# A nanobody meets a tryptophan loop

A tryptophan sits at the start of a loop on our target, a GIY-YIG nuclease family protein from Boletales. Nearby strands contribute aromatic and charged side chains to the site.

Target: MSSPVPYATALTPVQVPLGHFPIEVVQFWRGERAPGQPFPPHWAIFVRTAGSLGNYYHVLGNVDTFRVAIERNFQQTNGGAWRGTHTVGYVAPHHLAALESALYHVPVVRYDPSWNTQRWVHEAIRTLRSLNFFIHPEVTTARLQTQMACLLEAWENGEI

Starting nanobody: QVQLQESGGGLEQAGDSLRLSCAASGLTVDTYDMGWFRQAPGKEREFVAYISVILNRNYYTNSVKGRFTISRDNAKNTVYLQMNSLKPEDTAVYYCARLREAMESTSAEDYDYWGQGTQVTVSS

Structure prediction before any mutation:
């Protein structure tokens, strides 16, 4: 089947009911360990509340200092560090506070070089699904990882 | 090759304003967190200000809050430090630096590329 976009995808777009907020995964350039050896992109959850406006939920810091951060009422811009966005689910506005509480309590792991912000997002999605927030059933760890890699490649090729 | 070049330092009187520039090459300033540090004679290098790329957020050490503003101009690939209401205590060599990975840090050891510095001297 042909793709409706000019780049490869691993997940279909989620249809969001009228009056609901999309739950998105957004990724950003995170720098390089050495020239030509980029870190994996930084991932965040973004709940889109109006137009480009919404709330970011992510882990900031590094292996020694990781902490959950909630950034309310920010514009999602496709600026220099942005590397793609994918909608994974949705939430009713009256459930937003419960969603925020759930995300705030998703654990961070420090002092483990195999742990990163992408692993936090995977655990956050698992937590939201277990609490009956809508996350599309095809959004598995493996497929989300592949979709975000496809978006990174599309950005690198100028397709997004 | 990453290079950071500070400019705009000088001799000022207390109460004056000064804008420092950090021109970057070998990186784009909108893909890395960038910071300003300063070092007074006989003191350790201390954090002044930092700008995050993810949310374009600014952070300042307490002694400069309300007086200093960090900003970036992506078209010129330059980071600025606007310093208002200068005090003699602001006398230092000011350094621009790039954060090693996209994380929020005020610790100098987390920064991997540094400029050569620009001297700011504030007389009373």
């Amino acid at each position: 089947m042909s793709s409706p976009v000019p780049y490869a995808t691993a997940l279909t777009p989620v249809q969001v009911p009228l009056g609901h907020f999309p739950i998105e995964v957004v990724q950003f350039w995170r720098g390089e360990r050495a020239p030509g050896q980029p870190f994996p992109p930084h991932w965040a959850i973004f709940v889109r509340t109006a137009g480009s406006l919404g709330n970011y939920y992510h882990v900031l810091g590094n292996v020694d200092t990781f902490r959950v951060a909630i950034e309310r009422n920010f514009q999602q811009t496709n600026g220099g560090a942005w590397r793609g966005t994918h909608t994974v689910g949705y939430v009713a506005p009256h459930h937003l506070a419960a969603l925020e509480s759930a995300l705030y309590h998703v654990p961070v792991v420090r002092y483990d070089p195999s742990w990163n912000t992408q692993r936090w997002v995977h655990e956050a999605i698992r937590t939201l699904r277990s609490l009956n927030f809508f996350i599309h059933p095809e959004v598995t760890t493996a497929r989300l990882q592949t979709q975000m890699a496809c978006l990174l490649e599309a950005w690198e090729n100028g397709e997004i | 090759q990453v290079q950071l070049q500070e400019s705009g330092g000088g001799l000022e009187q207390a109460g004056d304003s000064l804008r420092l520039s950090c021109a970057a090459s070998g990186l784009t300033v909108d893909t890395y967190d960038m910071g300003w540090f300063r070092q007074a004679p006989g003191k350790e290098r201390e954090f002044v200000a930092y700008i995050s790329v993810i949310l374009n957020r600014n952070y300042y050490t307490n002694s400069v809050k309300g007086r200093f503003t960090i900003s970036r101009d992506n078209a010129k690939n330059t980071v600025y430090l606007q310093m208002n209401s200068l005090k003699p205590e602001d006398t230092a060599v000011y350094y621009c630096a790039r954060l090693r990975e996209a994380m929020e840090s005020t610790s100098a050891e987390d920064y991997d590329y540094w400029g050569q510095g620009t001297q700011v001297t504030v007389s009373s």

Numbering is sequential along each chain, without an antibody scheme. Every structure and outcome here is computed, and none is measured in a lab. Each trial makes replacements in the binder and compares the variant with the current lead, initially the starting nanobody.

## The aromatic patch and its neighbors

Problem 1: Would swapping the current lead for Y32H+L55V improve predicted binding?

Solution: No, a setback. In the lead, CDR1's Y32 rests against target W29 and G31, while CDR2's L55 meets target Y56, E71 and F74. The variant has no reliable pose. Both replacements remove nonpolar surface, so either could be responsible.

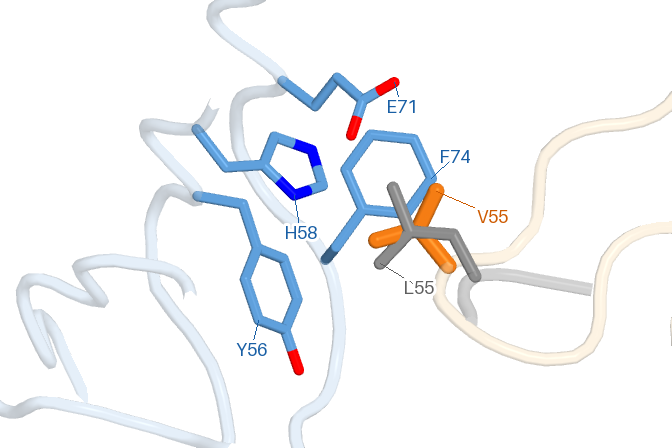
L55V near Y56, H58, E71 and F74, with the old side chain gray, the new one orange and target residues blue. Here and below, any dashes link polar atoms that lie close in one sampled model; a bond that most other predictions lack is treated as absent in the text.

Problem 2: Will A102W let the binder engage the target more strongly?

Solution: No, less strongly, by prediction. A102 in CDR3 lies against target R30, and their backbones share a hydrogen bond. With tryptophan, no convincing complex emerges, perhaps because its large ring cannot fit so close to the loop.

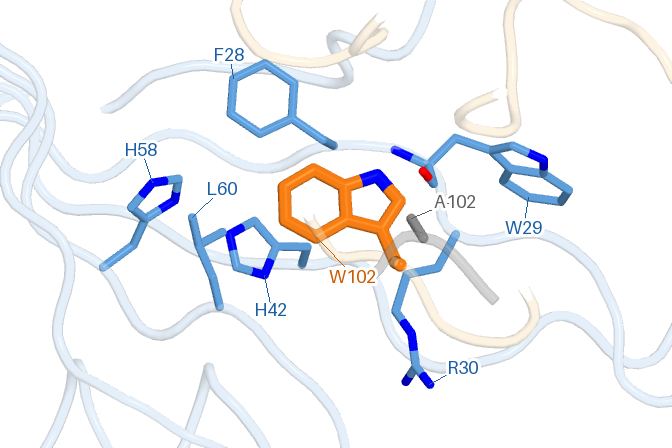
A102W with target F28, W29, R30 and H42.

Problem 3: Is L55I+E104S predicted to bind more tightly than the current lead?

Solution: No, binding is essentially unchanged. I55 keeps target Y56 and E71 but loses F74. S104 gives up the glutamate's salt bridge to target R67 and only grazes that area. Meanwhile, binder Y59 gains a hydrogen bond to target E71, and binder R57 no longer sits near the like-charged R67. Gains and losses may cancel, and the lead stays.

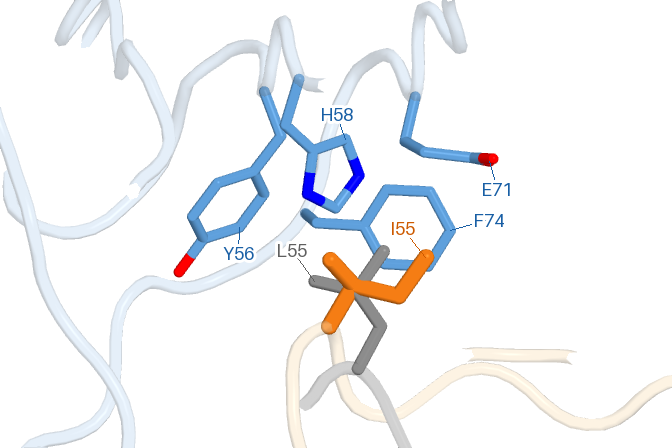
L55I with target Y56, H58, E71 and F74.

Problem 4: Is I54S expected to be better, worse or the same for binding?

Solution: Worse. I54 in CDR2 nestles against the rings of target F28 and H42, whereas the serine variant cannot be placed with confidence. A small hydroxyl side chain is probably a poor substitute for that hydrophobic contact.

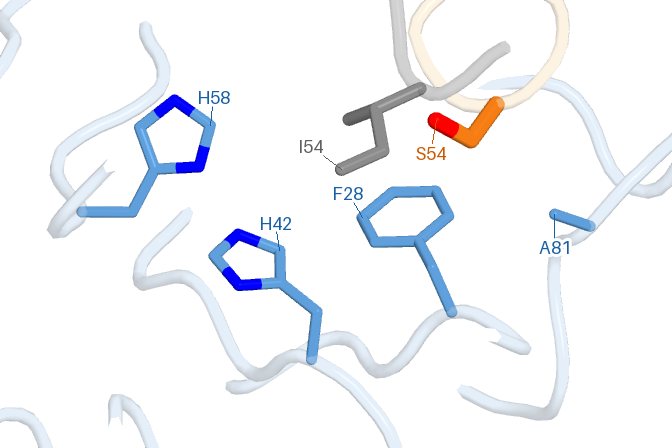
I54S with target F28, H42, H58 and A81.

Problem 5: If L55Y+E101I were built, would it beat the current lead?

Solution: Probably not; it is predicted to fall short. Tyrosine adds bulk where L55 meets target Y56, E71 and F74. Isoleucine removes a CDR3 glutamate that forms a salt bridge with target R30 and touches F39. The pose becomes uncertain, and we cannot separate the two effects.

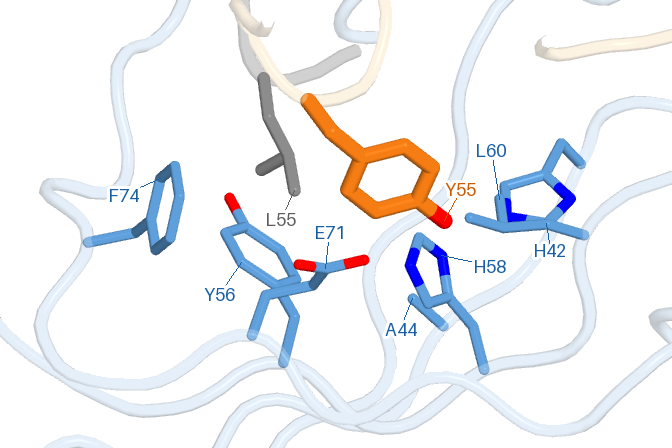
L55Y, laid onto the earlier design's pose, with target Y56, H58, E71 and F74.

## CDR2 and the target's loops

Problem 6: Would trading the current lead for V53P improve modelled binding?

Solution: No, it's a lateral change, and the lead stays. V53 in CDR2 leans on target A81, which proline only brushes. This suggests that valine's contact contributes little.

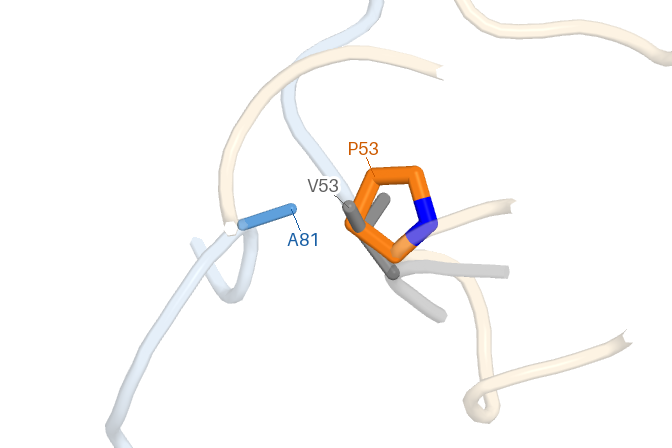
V53P beside target A81.

Problem 7: Will I54T give the binder a stronger hold on the target?

Solution: No, a weaker one is predicted. Threonine retains isoleucine's branching but is smaller and polar, and the pose that puts I54 against target F28 and H42 is no longer dependable. Together with serine, this points to a need for nonpolar bulk.

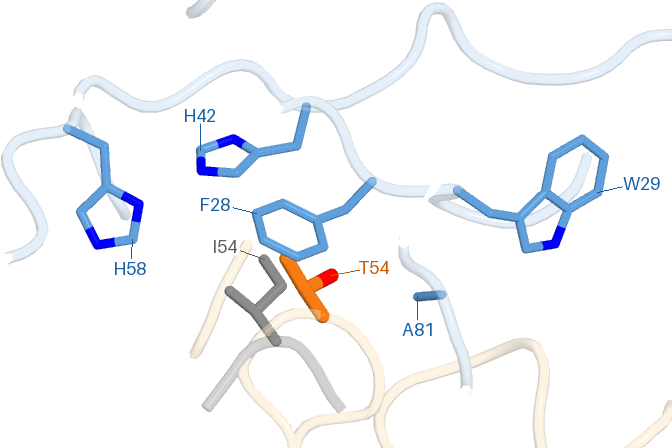
I54T with target F28, W29, H42 and H58.

Problem 8: Does E101V bind more tightly than the current lead in the prediction?

Solution: No; binding is weaker. Valine cannot reproduce E101's salt bridge to target R30 and has less reach toward F39. No clear binding pose remains. Either loss could matter in this design, so the result does not establish that charge is required.

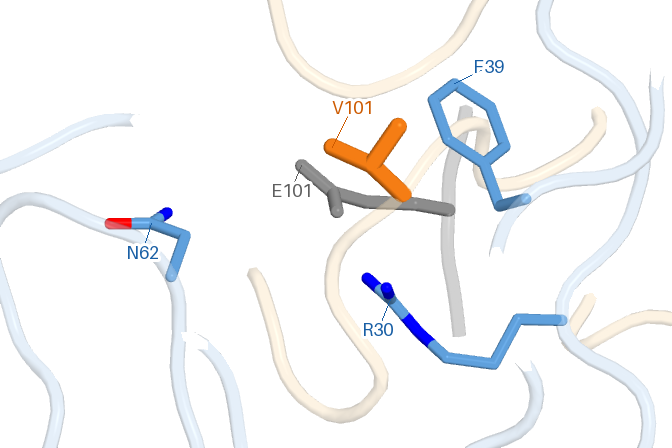
E101V with target R30, F39 and N62.

Problem 9: Is V53R predicted to be better, worse or the same for binding?

Solution: Better, by a wide margin. Arginine keeps valine's contact with target A81 and adds a hydrogen bond to the backbone of target W29. Its long stem and hydrogen-donating tip appear well suited to spanning these loops.

Its neighbors adjust too. Binder I54 trades target H42 for Y56, L55 leaves target E71, and R57 is no longer close to the target's positive R67. V53R becomes the current lead.

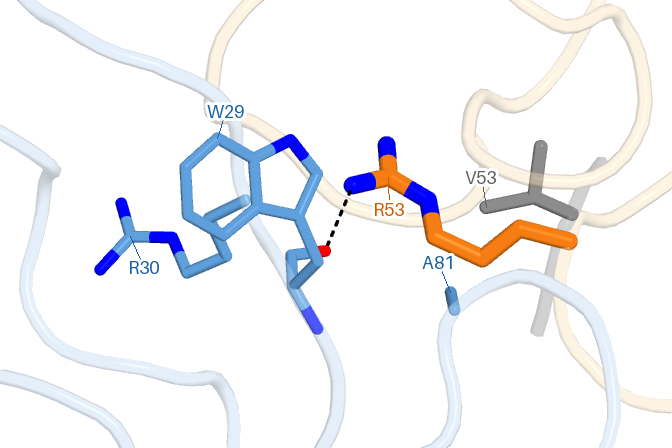
V53R with target W29, R30 and A81.

Problem 10: If we built L55I+E101F, would it outdo the current lead?

Solution: Most likely, yes; predicted binding improves. In the lead, L55 now lies against target F74, Q75 and T77, whereas I55 settles onto Y56, E71 and F74. E101 touches target F39 and hydrogen-bonds to R30 through its backbone, while F101 only skims R30 and N62.

Elsewhere, binder R53 gains a hydrogen bond to the backbone of target R30, and binder R100 gains one to that of R33. Binder M103 exchanges target L60 for R30. The benefit may come from this broader resettling, and neither replacement can take sole credit. Both join V53R in the current lead.

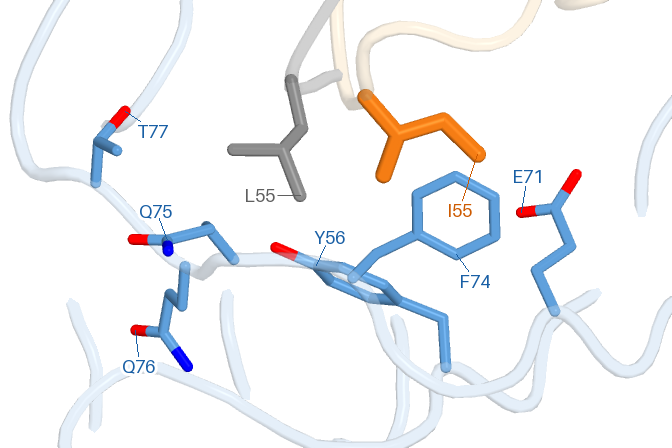
L55I with target Y56, E71, F74, Q75 and T77.

## Across the three CDRs

Problem 11: Would switching to R53D+I55K improve predicted binding?

Solution: No, a major setback, with no trustworthy pose. Aspartate is short and cannot donate the hydrogen bonds R53 makes to the backbone of target W29 and R30. Lysine brings a charge to I55's partly aromatic patch, although target E71 is there as a possible partner. Either replacement could do the damage.

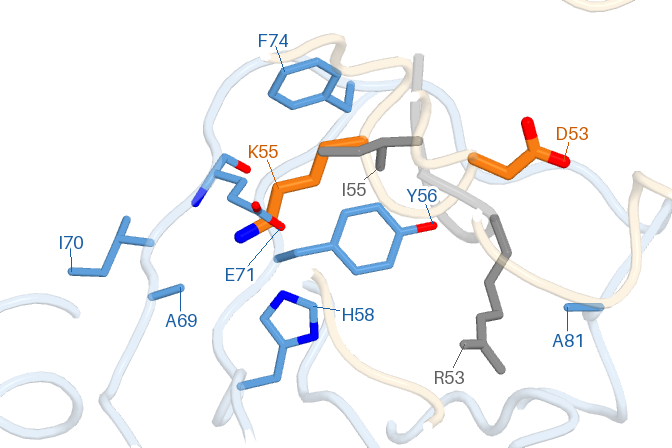
R53D+I55K, laid onto the earlier design's pose, with target Y56, E71, F74 and A81.

Problem 12: Will L99D+A102S let the binder engage more strongly?

Solution: No, far less strongly, by prediction. Neither L99 nor D99 contacts the target consistently, and S102 loses alanine's contact with target N62. Binder F101 picks up target F39, but R53 loses its bond to the R30 backbone. These shifts hardly explain so large a drop; a change in CDR3's shape is one possibility.

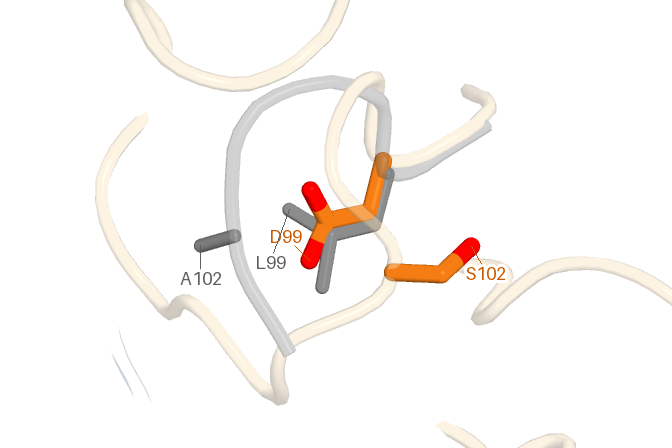
L99D+A102S, with the old binder laid onto the new pose and no target residue close enough to draw.

Problem 13: Is I54H+M103L expected to bind more tightly than the current lead?

Solution: No; binding is much weaker. In the lead, I54 touches target F28 and Y56. M103 lies against target R30 and H42 and shares a backbone hydrogen bond with G61. The variant finds no convincing placement. Histidine's polarity would fit the earlier results at 54, but branched leucine may also fail where flexible methionine fits.

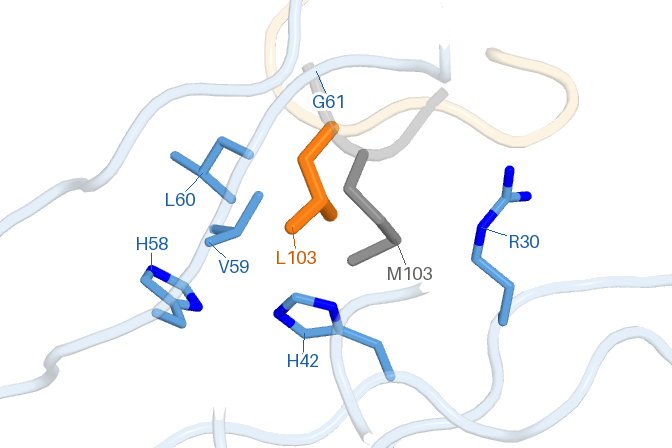
M103L, laid onto the earlier design's pose, with target R30, H42, L60 and G61.

Problem 14: Is T31L+F101G better, worse or the same for predicted binding?

Solution: Much worse. In CDR1, L31 keeps threonine's contact with target G80 and adds A81. G101 replaces phenylalanine's glancing contacts with a backbone hydrogen bond to target R30, while binder M103 loses its contact with R30. The contacts alone do not account for the decline. Glycine may loosen CDR3, but it is not tested by itself.

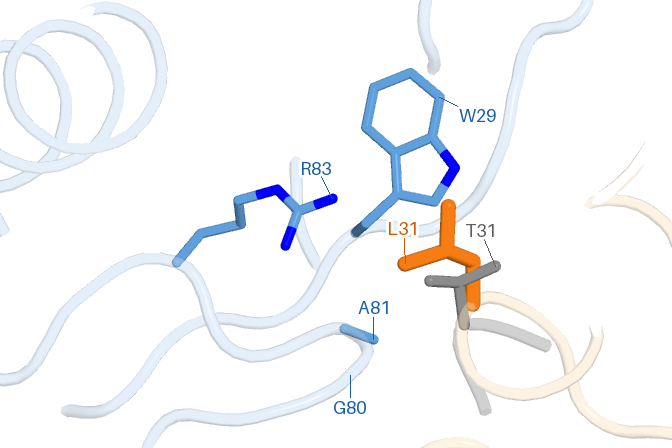
T31L with target W29, G80, A81 and R83.

Problem 15: Assuming R53Y were built, would it beat the current lead?

Solution: Probably not; it is predicted to fall far short. R53 touches target A81 and bonds to the backbone of W29 and R30, whereas the tyrosine variant has no reliable pose. A rigid ring tipped with a hydroxyl probably cannot match arginine's flexible reach and hydrogen bonding.

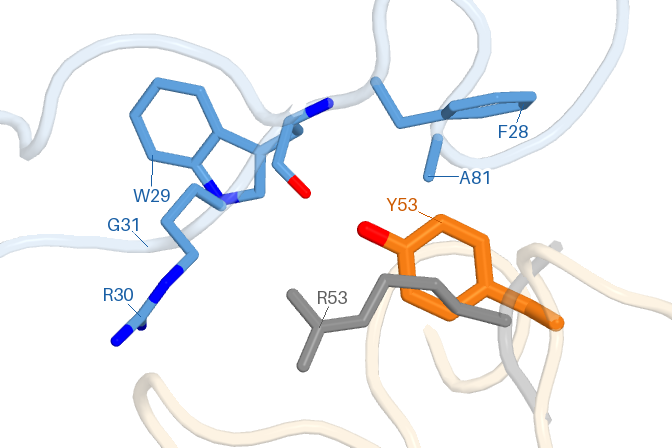
R53Y, laid onto the earlier design's pose, with target F28, W29, R30 and A81.

## What this target wants

The best design overall carries V53R+L55I+E101F. It is predicted to bind far better than the start, with moderate confidence in the modelled interface.

Final nanobody: QVQLQESGGGLEQAGDSLRLSCAASGLTVDTYDMGWFRQAPGKEREFVAYISRIINRNYYTNSVKGRFTISRDNAKNTVYLQMNSLKPEDTAVYYCARLRFAMESTSAEDYDYWGQGTQVTVSS

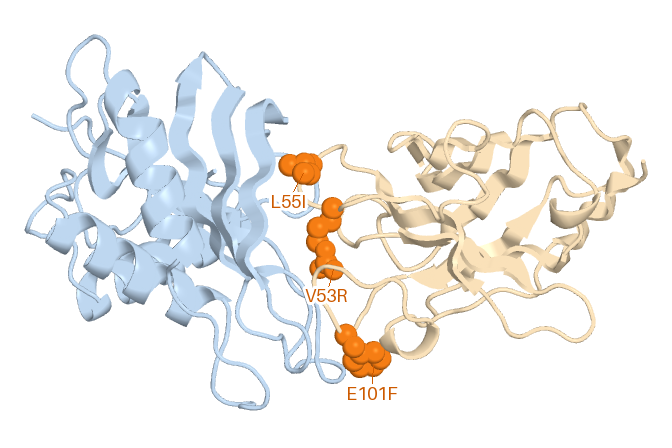
The final complex, with the target pale blue, the binder pale orange and side chains that differ from the start as orange spheres.

The predictions most clearly favor arginine at binder position 53, donating hydrogen bonds to the backbone of target W29 and R30. Beside it, they favor hydrophobic isoleucine at 54 against target F28 and Y56, and isoleucine or leucine at 55 near target F74.

Around this core, the favored design keeps binder Y32 on target W29, a small A102, and a flexible M103 against target R30 and H42. Binder R100 bonds to the target's R30 and R33 through backbone atoms. Binder R57 and E104 form salt bridges with target E71 and R67, respectively, although the latter may be dispensable. Phenylalanine at 101 is supported only alongside V53R and L55I.

The predictions argue against tyrosine at binder position 53, small polar residues at 54, valine at 101 and tryptophan at 102. They also advise caution with aspartate at 53 or 99, lysine at 55 and glycine at 101, though each appears only in a pair.